Client: The target is immunity protein 10 of a Burkholderia polymorphic toxin system.

Target sequence: MDFRFFANIVTYTFEDGVHIVGLADHDPPSSYVILQRGTEDDEQDEALGLDTYYMEVGEDGVAGYGGVASVSLQGEMLNIELSRDVAWPEGLALVTIVVCATDRLEHLKQGLTAIFASQAITLRLD

Starting minibinder: MKNLRILRQMFEVFKNSGYSESLYRAFLLMLEKILKNPKVTDESRKELEDMYEYYKEEYKEYLKKQ

The two are predicted to dock like this:
Amino acid sequence: MDFRFFANIVTYTFEDGVHIVGLADHDPPSSYVILQRGTEDDEQDEALGLDTYYMEVGEDGVAGYGGVASVSLQGEMLNIELSRDVAWPEGLALVTIVVCATDRLEHLKQGLTAIFASQAITLRLD
Amino acid sequence: MKNLRILRQMFEVFKNSGYSESLYRAFLLMLEKILKNPKVTDESRKELEDMYEYYKEEYKEYLKKQ
């Protein structure tokens, strides 16, 4: 199953030790992706698998830690391939986002780099 | 459970955006998933259960306002 939308809203912040990337179709959003990553992990985080990154895909309340196989931003096309090793709802396998807010592409790249740094995924940002 | 507490803080920030139903569902589902993990310590379980019950009630109140 594929989830696709056009992102007119793209944000990246790093506040209070948390990296947050947001992509949404509009305000108010109907389709969105939120990515979050903290800067420190404790032992319970490691034991529970919370020591990676959080991703939420809108509409259906699809969310989890980890579970991304690759992230590719080529021009305006952001593709997030989901790992088959994590049981994503409805067999979700691919998230495709067309970044309409092109003035935000550099901020988006900074955020994606921060979220996925040192993670076991393929990251390609052109 | 530092990362869960961070997630809760960010949920609190986002829930005032007016698109809270999907955010509530995602957060409550995450808490349910974590509570099923056998590696949750007794201390963490108490914190998780208190958090889950609190936000489950808050979600019910949110739905009444829609």
């Amino acid at each position: 199953m594929d989830f696709r939308f056009f992102a007119n809203i793209v944000t990246y912040t790093f506040e209070d030790g948390v990296h947050i990337v947001g992509l949404a179709d509009h305000d108010p959003p109907s389709s969105y992706v939120i990515l979050q990553r903290g800067t420190e992990d404790d032992e319970q985080d490691e034991a529970l698998g919370l020591d990676t990154y959080y991703m939420e895909v809108g509409e259906d309340g699809v969310a989890g830690y980890g579970g991304v196989a690759s992230v590719s931003l080529q021009g305006e096309m952001l593709n997030i391939e989901l790992s088959r090793d994590v049981a994503w709802p409805e067999g979700l396998a691919l998230v495709t986002i067309v970044v309409c807010a092109t003035d935000r592409l550099e901020h988006l790249k900074q955020g994606l780099t921060a979220i996925f740094a040192s993670q076991a995924i393929t990251l390609r940002l052109d | 459970m530092k990362n869960l507490r961070i997630l809760r803080q960010m949920f609190e920030v986002f829930k005032n955006s007016g698109y809270s139903e999907s955010l509530y569902r995602a957060f409550l589902l995450m808490l349910e998933k974590i509570l099923k993990n056998p590696k949750v310590t007794d201390e963490s379980r108490k914190e998780l259960e208190d958090m889950y019950e609190y936000y489950k009630e808050e979600y019910k109140e949110y739905l009444k306002k829609q």

Consultant: All structures and binding effects here are predicted rather than measured.

Client: What does N3F/M10R do in the first round?

Consultant: It is far inferior to the start by the score. In helix 1, binder Asn3 hydrogen-bonds to target Asp41 and the Leu50 backbone, while binder Met10 rests against target Ile20 and Gln36. The variant has no reliable placement. Phenylalanine cannot supply those side-chain bonds, and arginine brings charge to a partly nonpolar patch, so either could be responsible.

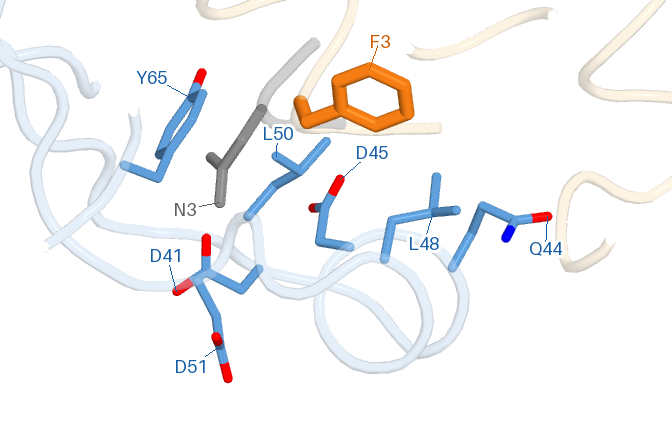
N3F near target Asp41, Asp45 and Leu50, with the old side chain gray, the new one orange and target residues blue. Here and below, any dashes link polar atoms that lie close in one sampled model; a bond that most other predictions lack is treated as absent in the text.

Client: What about V40E?

Consultant: The calculation strongly disfavors it. Binder Val40, in a loop, leans on target Leu48, and with glutamate no dependable complex emerges. A charge probably suits that leucine poorly.

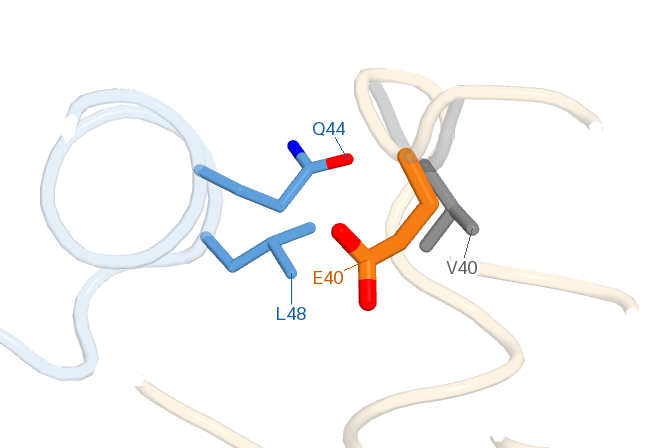
V40E overlaid on the earlier pose, beside target Gln44 and Leu48.

Client: And V40A?

Consultant: It is superior by the score and becomes the running best. Alanine only grazes target Gln44 and Leu48, but binder Ile34 now reaches that leucine, and binder Met10 adds target Ile34 and Tyr54. The smaller residue may let the helices settle better.

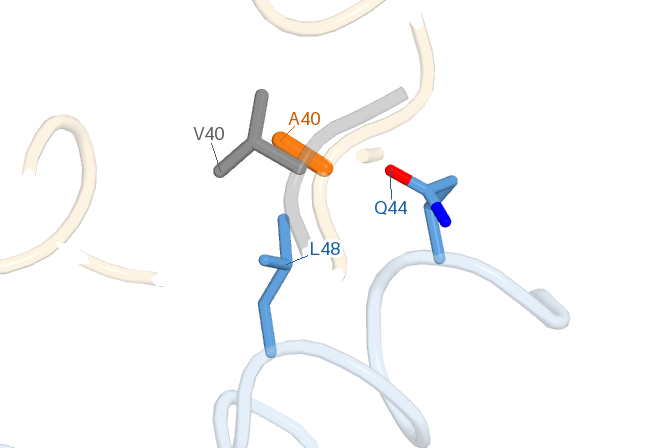
V40A beside target Gln44 and Leu48.

Client: With Ala40 kept, how does Y19K fare?

Consultant: It is heavily disfavored by the calculation. Binder Tyr19, in a loop, lies against target Pro29 and Tyr32, whereas the lysine variant cannot be placed with confidence. A flexible, charged chain is probably a poor substitute for ring-against-ring packing.

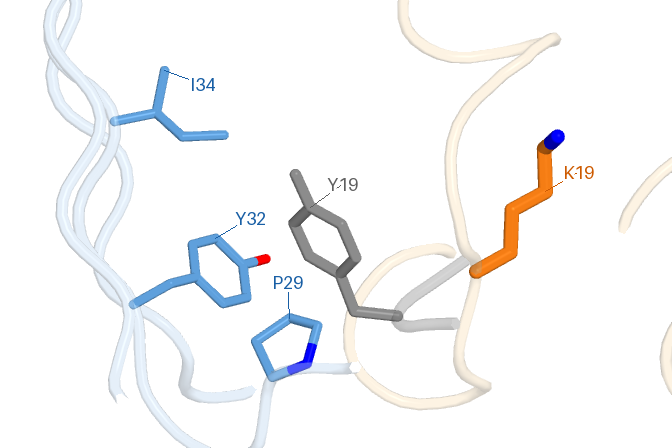
Y19K overlaid on the earlier pose, near target Pro29, Tyr32 and Ile34.

Client: What happens with S17W?

Consultant: The score is about level, so the running best stands. Binder Ser17, in helix 1, has no lasting target contact, and tryptophan merely brushes target Pro28, apparently adding little.

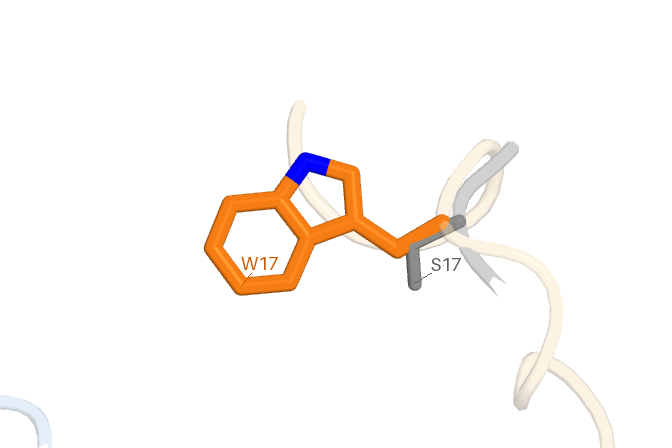
S17W, with no target residue close enough to draw.

Client: How about N3H/F14L?

Consultant: By the score, that pair is far inferior. Binder Asn3 bonds to target Asp41 and binder Phe14 covers target Ile34, but the variant's position is uncertain. Histidine may not match asparagine's bonding geometry, or leucine may cover too little. This round cannot separate them.

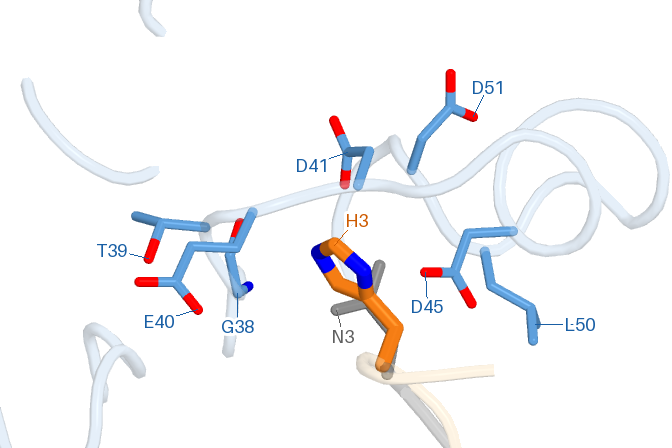
N3H near target Asp41, Asp45 and Leu50.

Client: And R25N/A40T?

Consultant: The calculation disfavors it sharply, and no trustworthy pose results. Binder Arg25, in helix 2, forms a salt bridge with target Asp60 that neutral asparagine cannot make. Threonine adds bulk and a hydroxyl near target Leu48. Either change might matter.

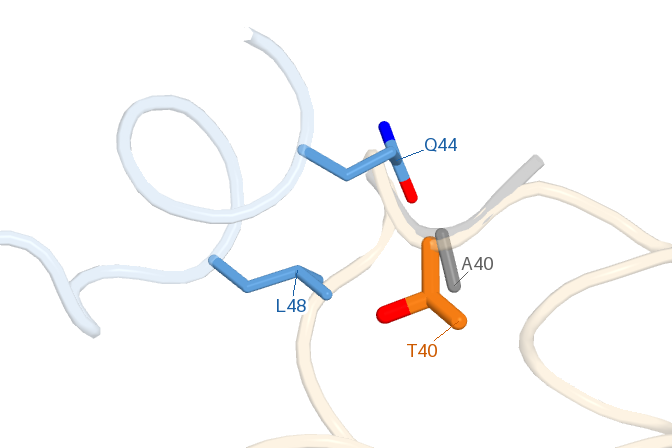
A40T overlaid on the earlier pose, beside target Gln44 and Leu48.

Client: What comes of L4A/L23I?

Consultant: The calculation favors it, so both join V40A in the running best. Binder Ala4 still skims target Asp45 and Leu50 but no longer Tyr65. Binder Ile23, in helix 2, lightly touches target Tyr32, Ile34 and Glu56, as leucine does. Some packing elsewhere disappears, so the contacts do not explain the gain, and neither mutation can be credited alone.

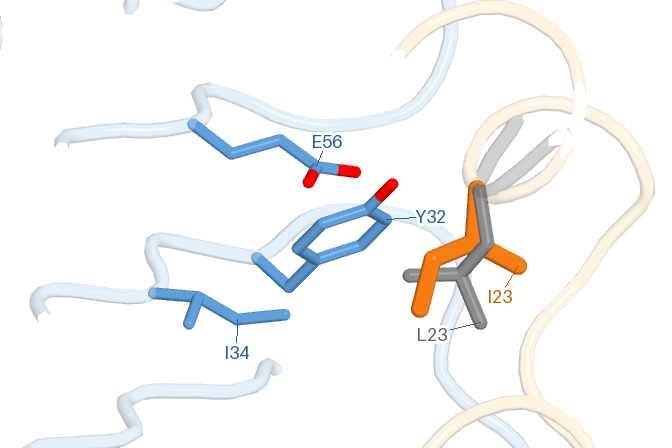
L23I near target Tyr32, Ile34 and Glu56.

Client: On that design, what does F11W do?

Consultant: It is far inferior by the score. Neither ring at this helix 1 position steadily contacts the target, yet binder Ser22 loses its hydrogen bond to target Tyr32, and binder Ala26 and Met30 lose packing with target Glu56 and Ala63, respectively. The larger ring may displace helix 2 from within.

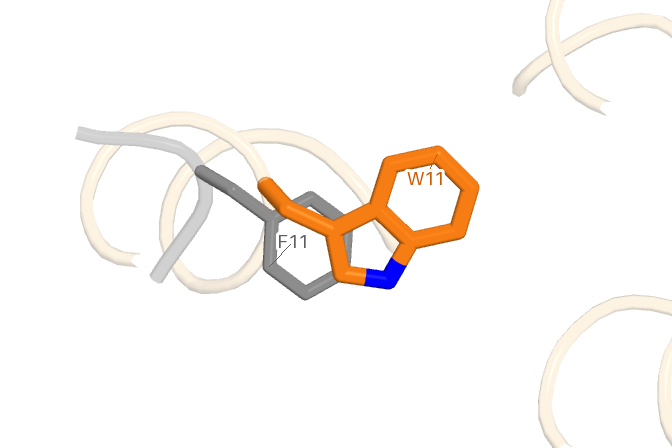
F11W, with no target residue near enough to show.

Client: And F27R?

Consultant: The calculation disfavors it. Binder Phe27, in helix 2, has no stable target contact, while arginine hydrogen-bonds to target Gln36 and forms a salt bridge with Glu56. However, binder Met10 pulls away from target Ile20 and Gln36, and binder Tyr19 from target Pro29. The polar gains seem not to repay the lost packing.

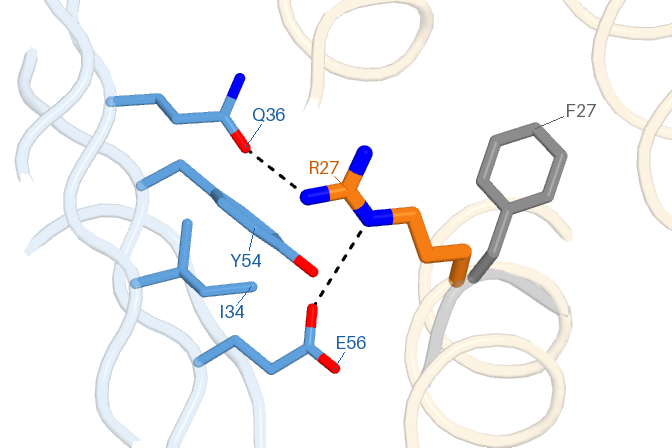
F27R near target Ile34, Gln36, Tyr54 and Glu56.

Client: What does S17W do on the present running best?

Consultant: Here it is inferior by the score. Binder Ser17 just reaches target Asp27, while tryptophan settles against target Ala24 and Ile34. That packing does not explain the decline, but the earlier neutral result suggests the effect depends on the surrounding sequence.

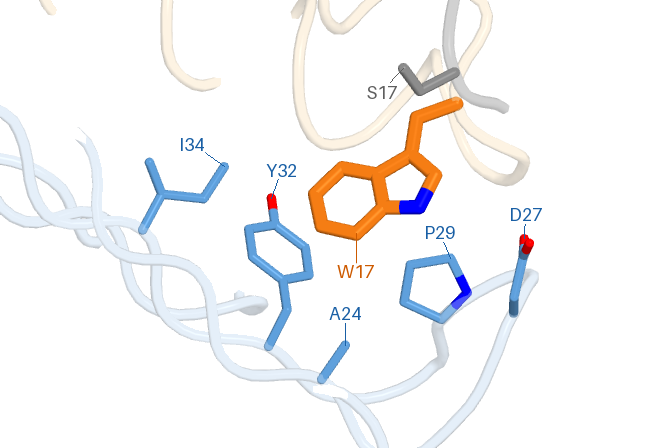
S17W near target Ala24, Asp27 and Ile34.

Client: And S17W/S22K?

Consultant: It is strongly disfavored by the calculation. Binder Ser22, in helix 2, hydrogen-bonds to target Tyr32 and sits against Glu59. Lysine instead lies along that tyrosine and bonds to the backbone of target Ser30 and Gly58, while binder Trp17 hardly meets target Asp27. The drop exceeds that of S17W alone, suggesting serine fits better, at least alongside Trp17.

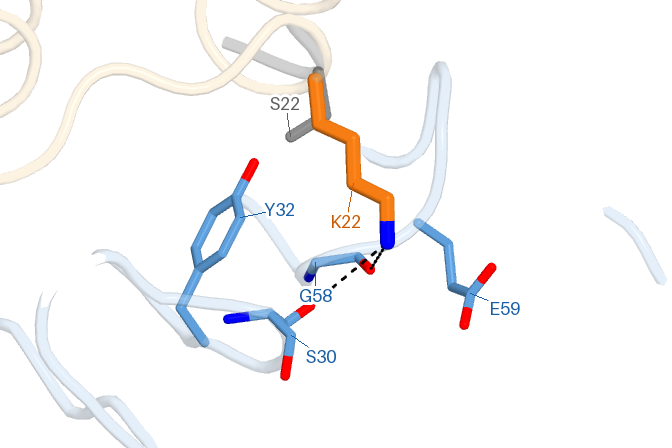
S22K among target Ser30, Tyr32, Gly58 and Glu59.

Client: How does I6L/S17W compare?

Consultant: By the score it is far inferior to the running best. Binder residue 6, in helix 1, meets target Val18 as either isoleucine or leucine, and binder Trp17 rests on target Ala24. Isoleucine's branching may fit better, though the contacts offer no clear cause.

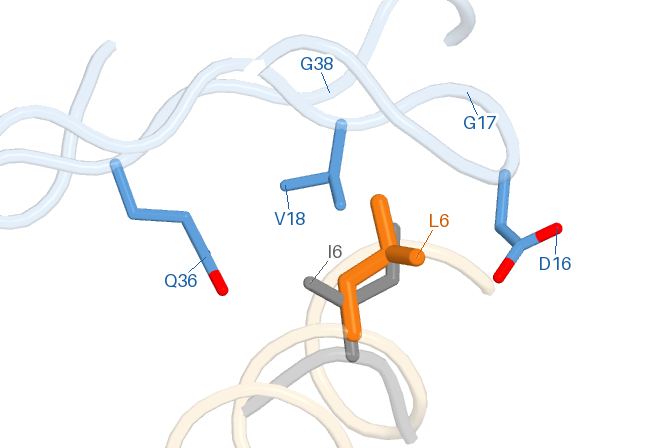
I6L near target Asp16, Val18 and Gln36.

Client: What about S17W/M30L?

Consultant: The calculation disfavors it. Binder Met30, in helix 2, spans target Tyr54, Ala63, Gly64 and Tyr65, while the shorter leucine keeps only the tyrosines. Binder Lys33 loses its bond to the target Ala63 backbone, and binder Trp17 finds no steady partner. Since S17W alone is also inferior, leucine's share is unclear.

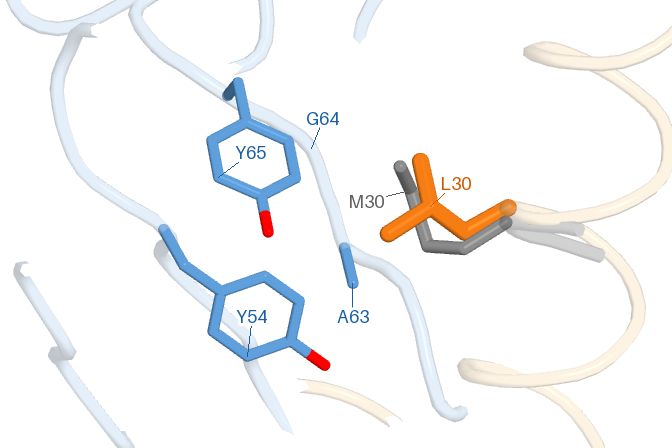
M30L beside target Tyr54, Ala63, Gly64 and Tyr65.

Client: And T41I?

Consultant: That mutation is far inferior by the score. Binder Thr41, in a loop, nestles against target Gln44 and makes a backbone hydrogen bond to it. With isoleucine, no convincing arrangement appears. Threonine's hydroxyl may stabilize the turn into helix 3, or isoleucine may be too bulky.

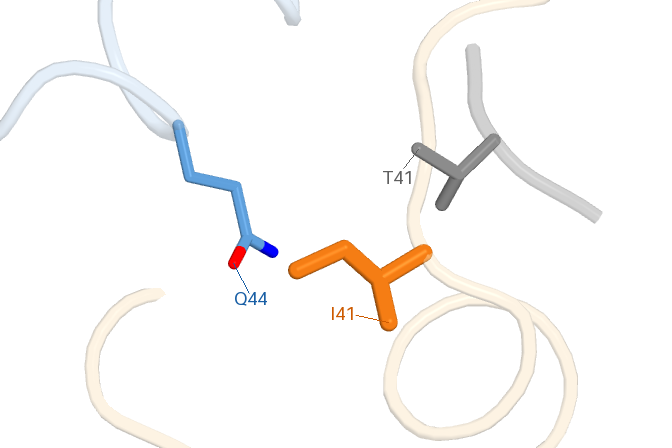
T41I beside target Gln44.

Client: What does S17W/F27R give?

Consultant: The calculation disfavors it by a wide margin. Binder Trp17 trades serine's faint touch on target Asp27 for packing against target Gly22, Ala24 and Pro29, and binder Arg27 pairs with target Glu56. But binder Asn3, Met10 and Tyr19 lose their links to target Asp41, Ile20 and Pro29, respectively, which probably outweighs the additions.

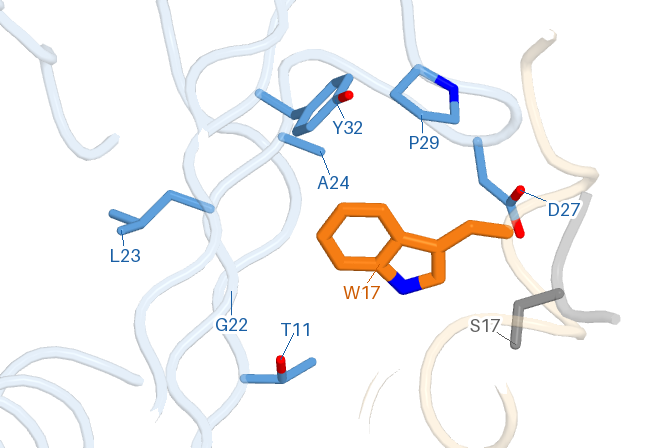
S17W near target Gly22, Ala24, Asp27 and Pro29.

Client: Which design is best overall?

Consultant: The one carrying L4A/L23I/V40A, which is far superior to the start by the score and has a confidently predicted interface.

Final sequence: MKNARILRQMFEVFKNSGYSESIYRAFLLMLEKILKNPKATDESRKELEDMYEYYKEEYKEYLKKQ

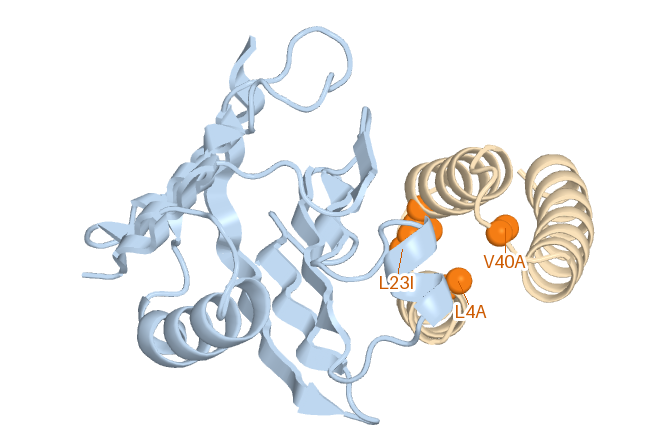
The final complex, target pale blue and binder pale orange, with the L4A/L23I/V40A side chains as orange spheres.

Client: So what does this target want from a binder?

Consultant: The predictions favor nonpolar and aromatic side chains over the target's strands. Binder Ile6 meets target Val18, binder Met10 and Phe14 cover target Ile20, and binder Met30 reaches target Tyr54 and Tyr65. An aromatic residue at binder position 19 appears to suit target Pro29 and Tyr32.

Around that patch they favor compact polar residues: binder Asn3 at target Asp41, binder Ser22 at target Tyr32, and binder Thr41 and Ser44 at target Gln44. Single mutations support keeping Tyr19 and Thr41, while the other assignments rest on modelled contacts or paired changes. In the binder, alanine is preferred at 40, as is Ala4 together with Ile23.

The calculation argues against glutamate at binder position 40, lysine at 19, arginine at 27, isoleucine at 41, and tryptophan at 11 or 17. A new salt bridge or extra packing is not enough to improve predicted binding, particularly when the main existing contacts give way.